Engineer: An exposed phenylalanine sits at the end of a target helix, near a methionine and a tyrosine from another helix. This is the HTH gntR-type domain-containing protein from Eubacteriales, and the binder is a nanobody.

Target: MKADQGNNLSEMVYHYLLDMILSMKIKPGDRIPEARIATQFGISRTPIRDAMKQLANDGILNIYPNRFAEVKM

Starting nanobody: QVQLQESGGGSVQAGGSLRLSCVASGSIDFILTMDWYRQAPGKQRELVAGILGVEDIKYGDFVKGRFTISRDNAKNTVYLQMDSLKPEDTAVYYCAARIYQRGRGFYDYWGHGTQVTVSS

Predicted structure:
Amino acid sequence: MKADQGNNLSEMVYHYLLDMILSMKIKPGDRIPEARIATQFGISRTPIRDAMKQLANDGILNIYPNRFAEVKM
Amino acid sequence: QVQLQESGGGSVQAGGSLRLSCVASGSIDFILTMDWYRQAPGKQRELVAGILGVEDIKYGDFVKGRFTISRDNAKNTVYLQMDSLKPEDTAVYYCAARIYQRGRGFYDYWGHGTQVTVSS
């Protein structure tokens, strides 16, 4: 059962977002489209939020109290 | 370690229908996209249809409503229903997928292709 483990999905989303940021498809100052990703990928928001938290811990995103994240400048 | 295998190609008269299938197998943690491309001799490979995620679907302009892509994520399989086939649809049809594998990241994979021949 590969795609339904939290760690596996969170790691997949982390790499997806990192690829999009490094290719400038998500630009500095852009908000992460969490809900759209969940709908498109057919996954819950939990692994997306976990990935965003890890990206913030790695210095790539800012996370704000109103529940959005954006790419650091 | 990942294989894409197409099936369902063959010969059909103009106006006919074919259904292509592509199954992905191997070490797969998440399939981001599954797409169909085609290439006729002497021509560039072109997108026929693709699915991002669950239902984010895109068709090449030449399809004009004649083809329908669908995906069964439980079976790692993508389908292409081709109706109202024309001789200019004659080509090798390729399955392609962007796949996440733990320890490797995202990579693009291609099948070997299946021949579709549409005669007048």
């Amino acid at each position: 059962m590969k795609a339904d483990q939290g760690n596996n999905l969170s790691e997949m989303v982390y790499h997806y977002l990192l690829d999009m940021i490094l290719s400038m498809k998500i630009k500095p100052g852009d908000r992460i489209p969490e809900a759209r990703i969940a709908t498109q990928f057919g996954i819950s928001r939990t692994p997306i939020r976990d990935a965003m938290k890890q990206l913030a811990n790695d210095g790539i995103l800012n996370i704000y109290p109103n529940r959005f994240a954006e790419v650091k400048m | 370690q990942v294989q894409l295998q197409e099936s369902g190609g063959g010969s059909v008269q103009a106006g006919g229908s074919l259904r292509l299938s592509c199954v992905a197998s191997g070490s797969i943690d998440f399939i981001l996209t599954m797409d169909w491309y085609r290439q006729a001799p002497g021509k560039q490979r072109e997108l026929v249809a693709g699915i991002l995620g669950v239902e984010d679907i895109k068709y090449g302009d030449f399809v004009k409503g004649r083809f329908t892509i669908s995906r069964d994520n439980a079976k790692n399989t993508v389908y292409l229903q081709m109706d109202s086939l024309k001789p200019e649809d004659t080509a090798v049809y390729y399955c392609a997928a962007r796949i996440y594998q733990r320890g490797r990241g995202f990579y693009d994979y291609w099948g070997h292709g299946t021949q579709v021949t549409v005669s007048s």

How does the nanobody meet that phenylalanine?

Analyst: With each chain numbered sequentially, it is target F41, and binder F30 and L32 rest against it. Binder CDR2 hydrogen-bonds to neighbouring Q40, while CDR3 lies along the helix bearing target N8, E11, M12, H15 and Y16. All structures and binding changes here are computed from modelled interfaces, not measured.

Engineer: What does G53D+F106L do?

Analyst: It ranks far lower than the parent sequence, and no reliable binding geometry emerges. In the parent, binder G53 in CDR2 grazes target Q40 and F41, and F106 in CDR3 lies against M12, H15 and Y16. Aspartate may crowd the former spot, or leucine may underfill the latter.

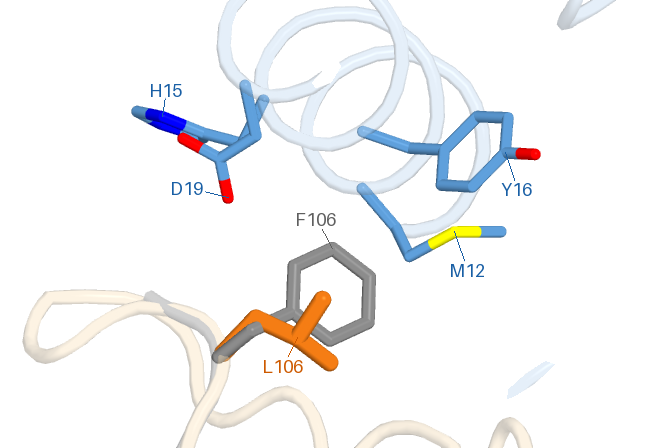
F106L overlaid on the parent's pose near M12, H15 and Y16, with the old side chain gray, the new one orange and target residues blue. Only one of the repeated predictions is pictured each time, with dashes for its possible hydrogen bonds; only those that persist from model to model count as bonds in the text.

Engineer: How about Y100F?

Analyst: That mutant is a better predicted binder and becomes the parent sequence. The CDR3 ring keeps target M12 and H15 and now also leans on E11. Binder G103 gains a backbone hydrogen bond to E11, and L52 settles against Q40. Shedding the hydroxyl plausibly lets the ring sit closer to the helix.

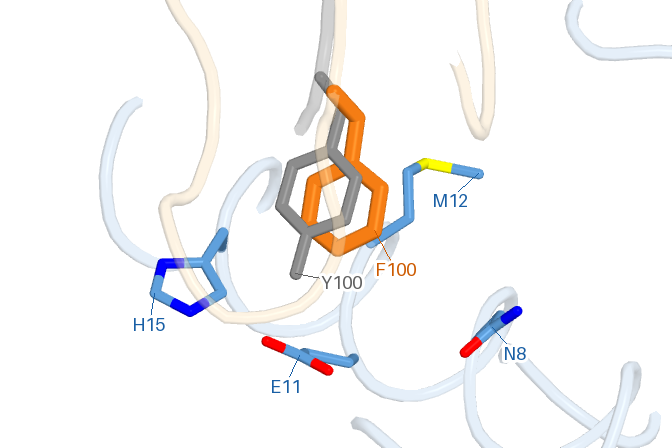
Y100F beside target E11, M12 and H15.

Engineer: And T33S+L52F?

Analyst: It scores above the parent, so both mutations carry forward. In CDR2, L52 met only target Q40, whereas F52 also reaches the Y16 and F41 rings, and binder V54 picks up F41. Position 33 in CDR1 makes no lasting contact either way. Aromatic packing is the likelier cause, though this pair cannot separate the effects.

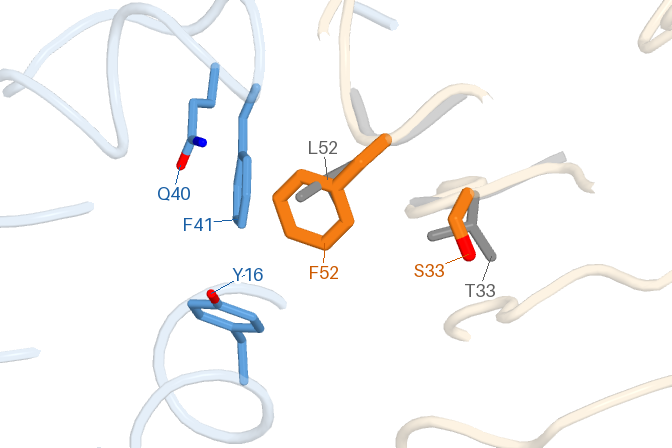
T33S+L52F with target Y16, Q40 and F41.

Engineer: Where does F30D+F106L land?

Analyst: Far below the parent by the score, with no dependable placement. Binder F30 in CDR1 and F106 both cover target M12, with F30 also on F41. Putting a carboxylate against those greasy side chains is probably costly, but the smaller residue at 106 may contribute too.

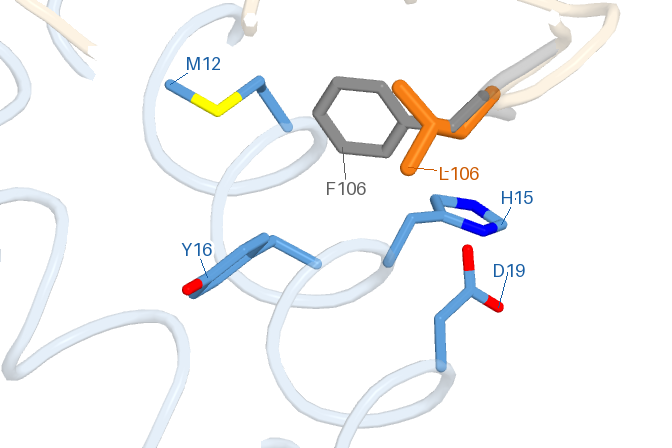
F106L overlaid on the parent's pose by target M12, H15 and Y16.

Engineer: What about F30I+F100K?

Analyst: It is expected to hurt badly, and the complex is left uncertain. The mutations remove the binder rings that touch target M12 and F41 from position 30, and E11, M12 and H15 from position 100. Lysine could in principle pair with E11, but neither replacement offers a broad, flat face.

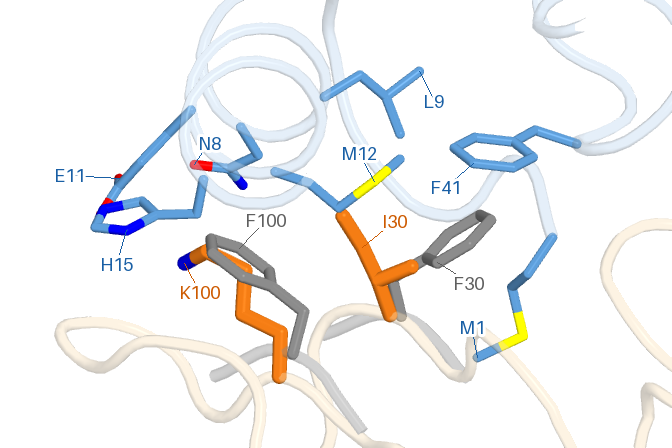
F30I+F100K overlaid on the parent's pose among target E11, M12, H15 and F41.

Engineer: How does V54I compare?

Analyst: It ranks about level, so the parent stays. This CDR2 residue keeps its backbone hydrogen bond to the backbone of target Q40, and still rests on F41. The longer side chain adds contact with G42, while binder R102 loses its hydrogen bond to N8. Those changes may offset each other.

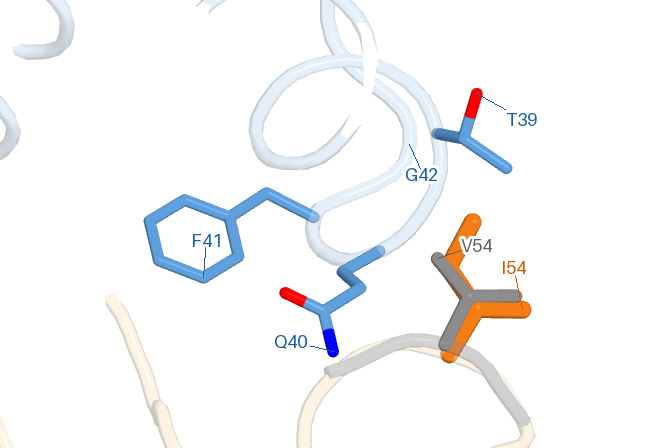
V54I next to target Q40, F41 and G42.

Engineer: What happens with G53D+V54F?

Analyst: This mutant is a much poorer predicted binder, without a trustworthy pose. Both mutations enlarge the CDR2 stretch where G53 skims target Q40 and V54 bonds to its backbone. Such a close approach may not accommodate an added charge, a bulky ring, or both.

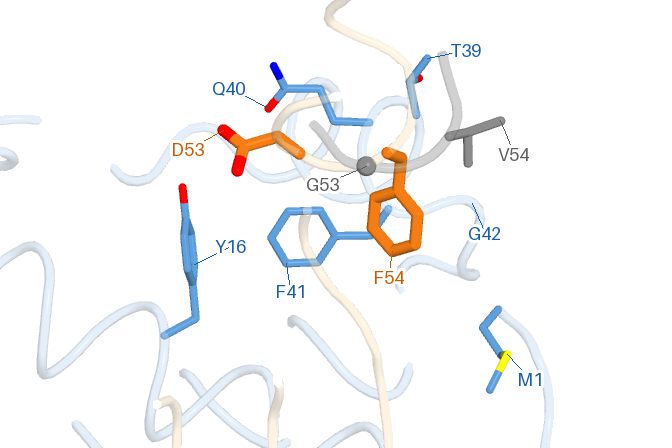
G53D+V54F overlaid on the parent's pose near target Q40, F41 and G42.

Engineer: And I57P+F100Y?

Analyst: It scores far below the parent. Tyrosine at 100 keeps target M12 and H15 but gives up E11, consistent with the earlier preference for phenylalanine. Position 57 stays off the target, yet proline may distort CDR2: binder F52 loses Y16 and F41, and D56 loses its hydrogen bond to Q40. Binder R98 also comes near target K25, bringing positive charges together.

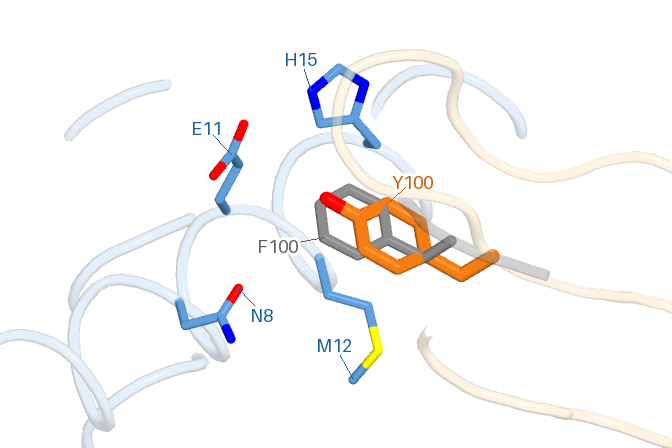
F100Y beside target E11, M12 and H15.

Engineer: What does G53Y+F106L give?

Analyst: A mutant that is greatly inferior by the score and cannot be placed with confidence. A large ring replaces the binder glycine beside target Q40, while the ring on M12, H15 and Y16 disappears. Every F106L mutant so far ranks far lower, but each carries another mutation that could be responsible.

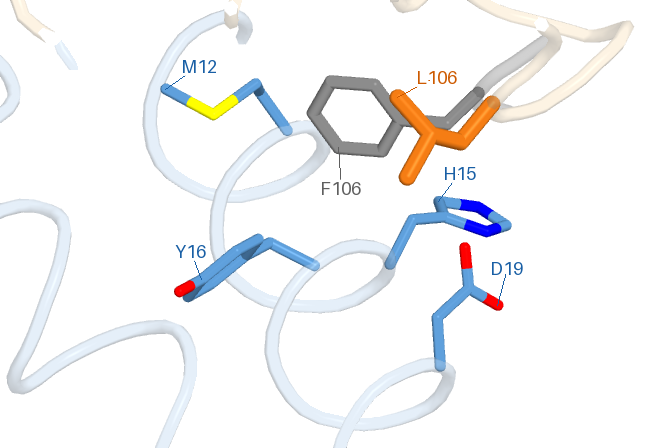
F106L overlaid on the parent's pose against target M12, H15 and Y16.

Engineer: How does I57K+R102S fare?

Analyst: It is superior by the score and becomes the parent sequence. In CDR3, R102 had a salt bridge with target E11, and both touched and hydrogen-bonded N8. S102 hydrogen-bonds to N8 and E11, perhaps with less flexibility to give up. K57 makes no persistent contact, but it replaces a hydrophobic side chain with a charged one and could share the credit.

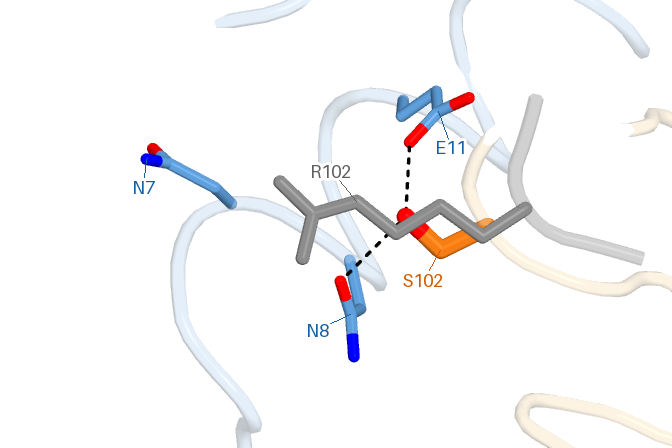
R102S with target N8 and E11.

Engineer: What about F52Q?

Analyst: That is expected to hurt. Binder F52 nestles against target Y16, Q40 and F41, whereas glutamine only brushes them. A flexible polar side chain seems a poor substitute for a ring on this aromatic surface.

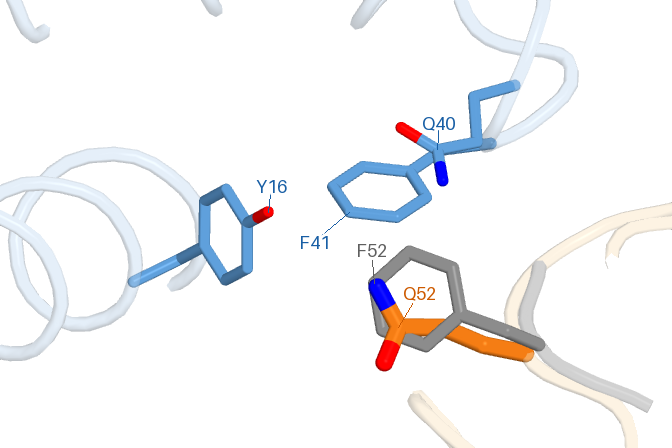
F52Q facing target Y16, Q40 and F41.

Engineer: And L32W?

Analyst: It ranks far lower. In CDR1, leucine touches target Y16 and F41, while tryptophan keeps F41 and trades Y16 for Q40. Binder F52 loses both aromatic partners, and D29 loses the hydrogen bond it makes to target N8 in the parent. The indole appears too large, displacing neighbours that already fit.

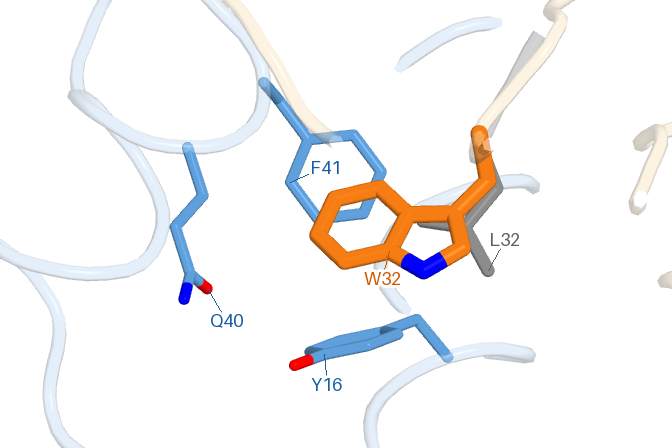
L32W near target Y16, Q40 and F41.

Engineer: Where does G53S+F106T fall?

Analyst: Far beneath the parent in the ranking, with no settled binding mode. Serine is a modest addition beside target Q40, although even that could restrict a backbone shape that glycine allows. Threonine is short and polar, and probably cannot cover M12, H15 and Y16 as binder F106 does.

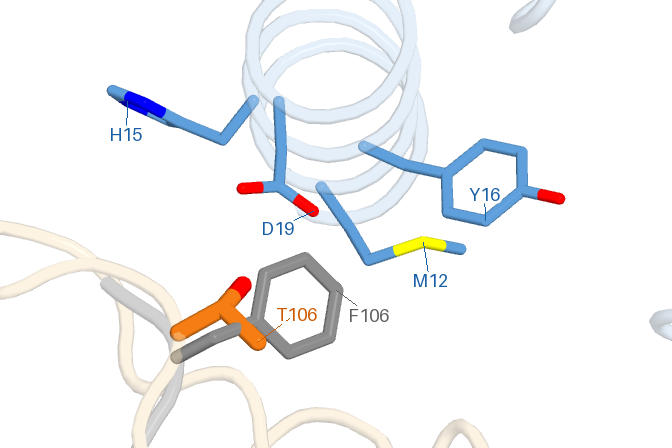
F106T by target M12, H15 and Y16.

Engineer: What is predicted for F100E+F106V?

Analyst: It is expected to hurt severely, and no credible pose results. Both CDR3 rings that lie on target M12 and H15 are gone. Glutamate could also be repelled by target E11, and valine may be too short to reach Y16.

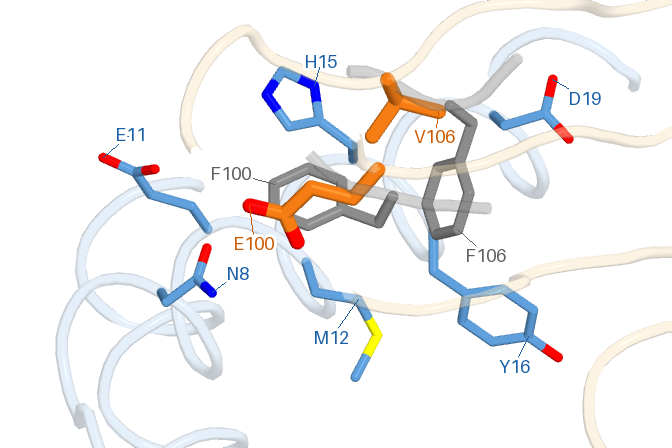
F100E+F106V with target E11, M12, H15 and Y16.

Engineer: How about D29E+G53E?

Analyst: That mutant scores far below the parent, and its position on the target is unresolved. Binder D29 in CDR1 touches and hydrogen-bonds target N8, a fit that an extra methylene could upset. G53E puts a long acid beside Q40. The repeated drops with substitutions at 53 suggest a need for glycine, but none of those mutants changes it alone.

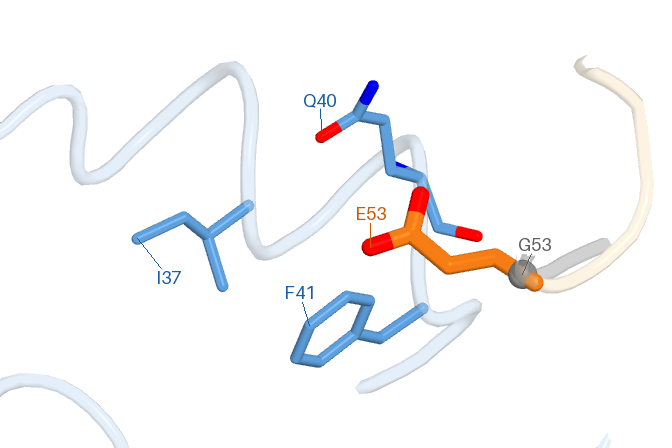
G53E overlaid on the parent's pose near target I37, Q40 and F41.

Engineer: And F52R+D56W?

Analyst: It is a far poorer predicted binder. Arginine at 52 only grazes target Y16 and Q40 and loses F41, echoing the weak packing of glutamine. Tryptophan at 56 forfeits the aspartate's hydrogen bond to Q40 and finds no stable contact in return. Both CDR2 losses probably matter.

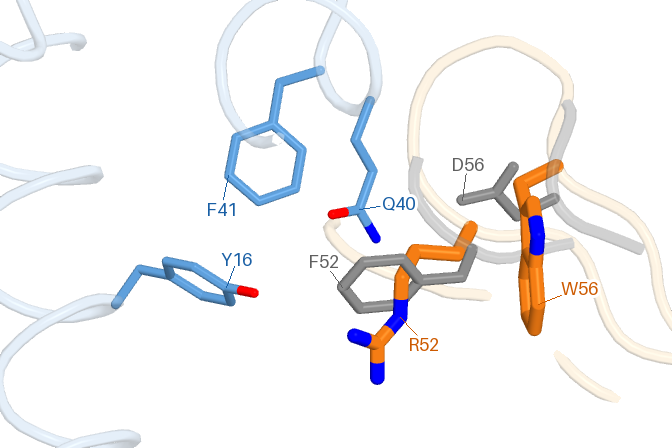
F52R+D56W around target Y16, Q40 and F41.

Engineer: What does F106Y do?

Analyst: It is inferior by the score, so the parent stays. The binder ring still lies on target M12, H15 and Y16, and it even gains a hydrogen bond to the M12 backbone. The contacts do not explain the drop, though stripping water from the hydroxyl may cost more than the bond returns.

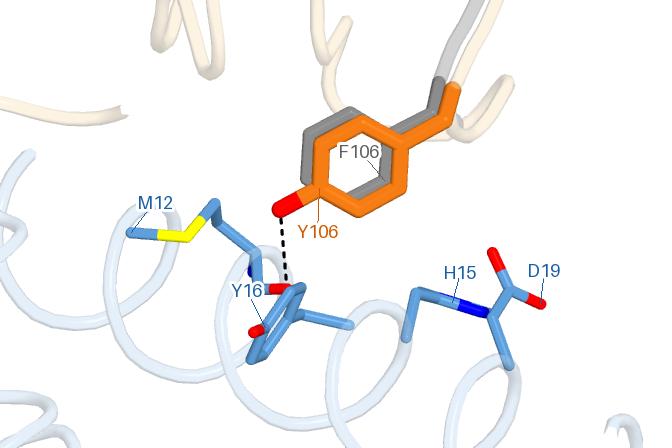
F106Y beside target M12, H15 and Y16.

Engineer: Which sequence ranks highest overall?

Analyst: The one carrying T33S+L52F+I57K+Y100F+R102S. It scores far above the starting nanobody, with a moderately confident predicted interface.

Final nanobody: QVQLQESGGGSVQAGGSLRLSCVASGSIDFILSMDWYRQAPGKQRELVAGIFGVEDKKYGDFVKGRFTISRDNAKNTVYLQMDSLKPEDTAVYYCAARIFQSGRGFYDYWGHGTQVTVSS

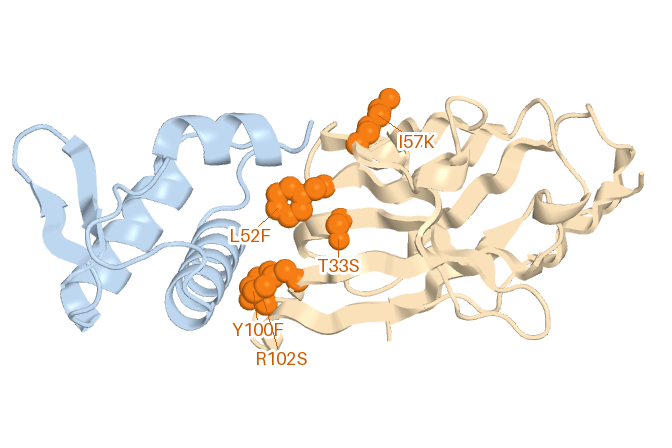
The final complex, with the target pale blue, the binder pale orange and side chains that differ from the start as orange spheres.

Engineer: So what does this target want from a binder?

Analyst: The predictions favor a close-fitting, largely aromatic cover over target M12, H15, Y16 and F41. Binder F100 and F106 lie along the first helix, F30 bridges M12 and F41, and L32 and F52 meet Y16 and F41. Single mutations support phenylalanine over tyrosine at 100 and 106, phenylalanine over glutamine at 52, and leucine over tryptophan at 32. The case for F30 rests on paired mutations.

Around that core, the favored design uses short polar groups: binder D29 on target N8, S102 on N8 and E11, the G103 backbone on E11, and D56 on Q40. Position 54 bonds to Q40 through its backbone and takes valine or isoleucine about equally well.

The predictions argue against charged or small replacements for the core rings, added hydroxyls at 100 and 106, and excess bulk at 32. With less certainty, they also favor keeping glycine at 53 and avoiding proline at 57.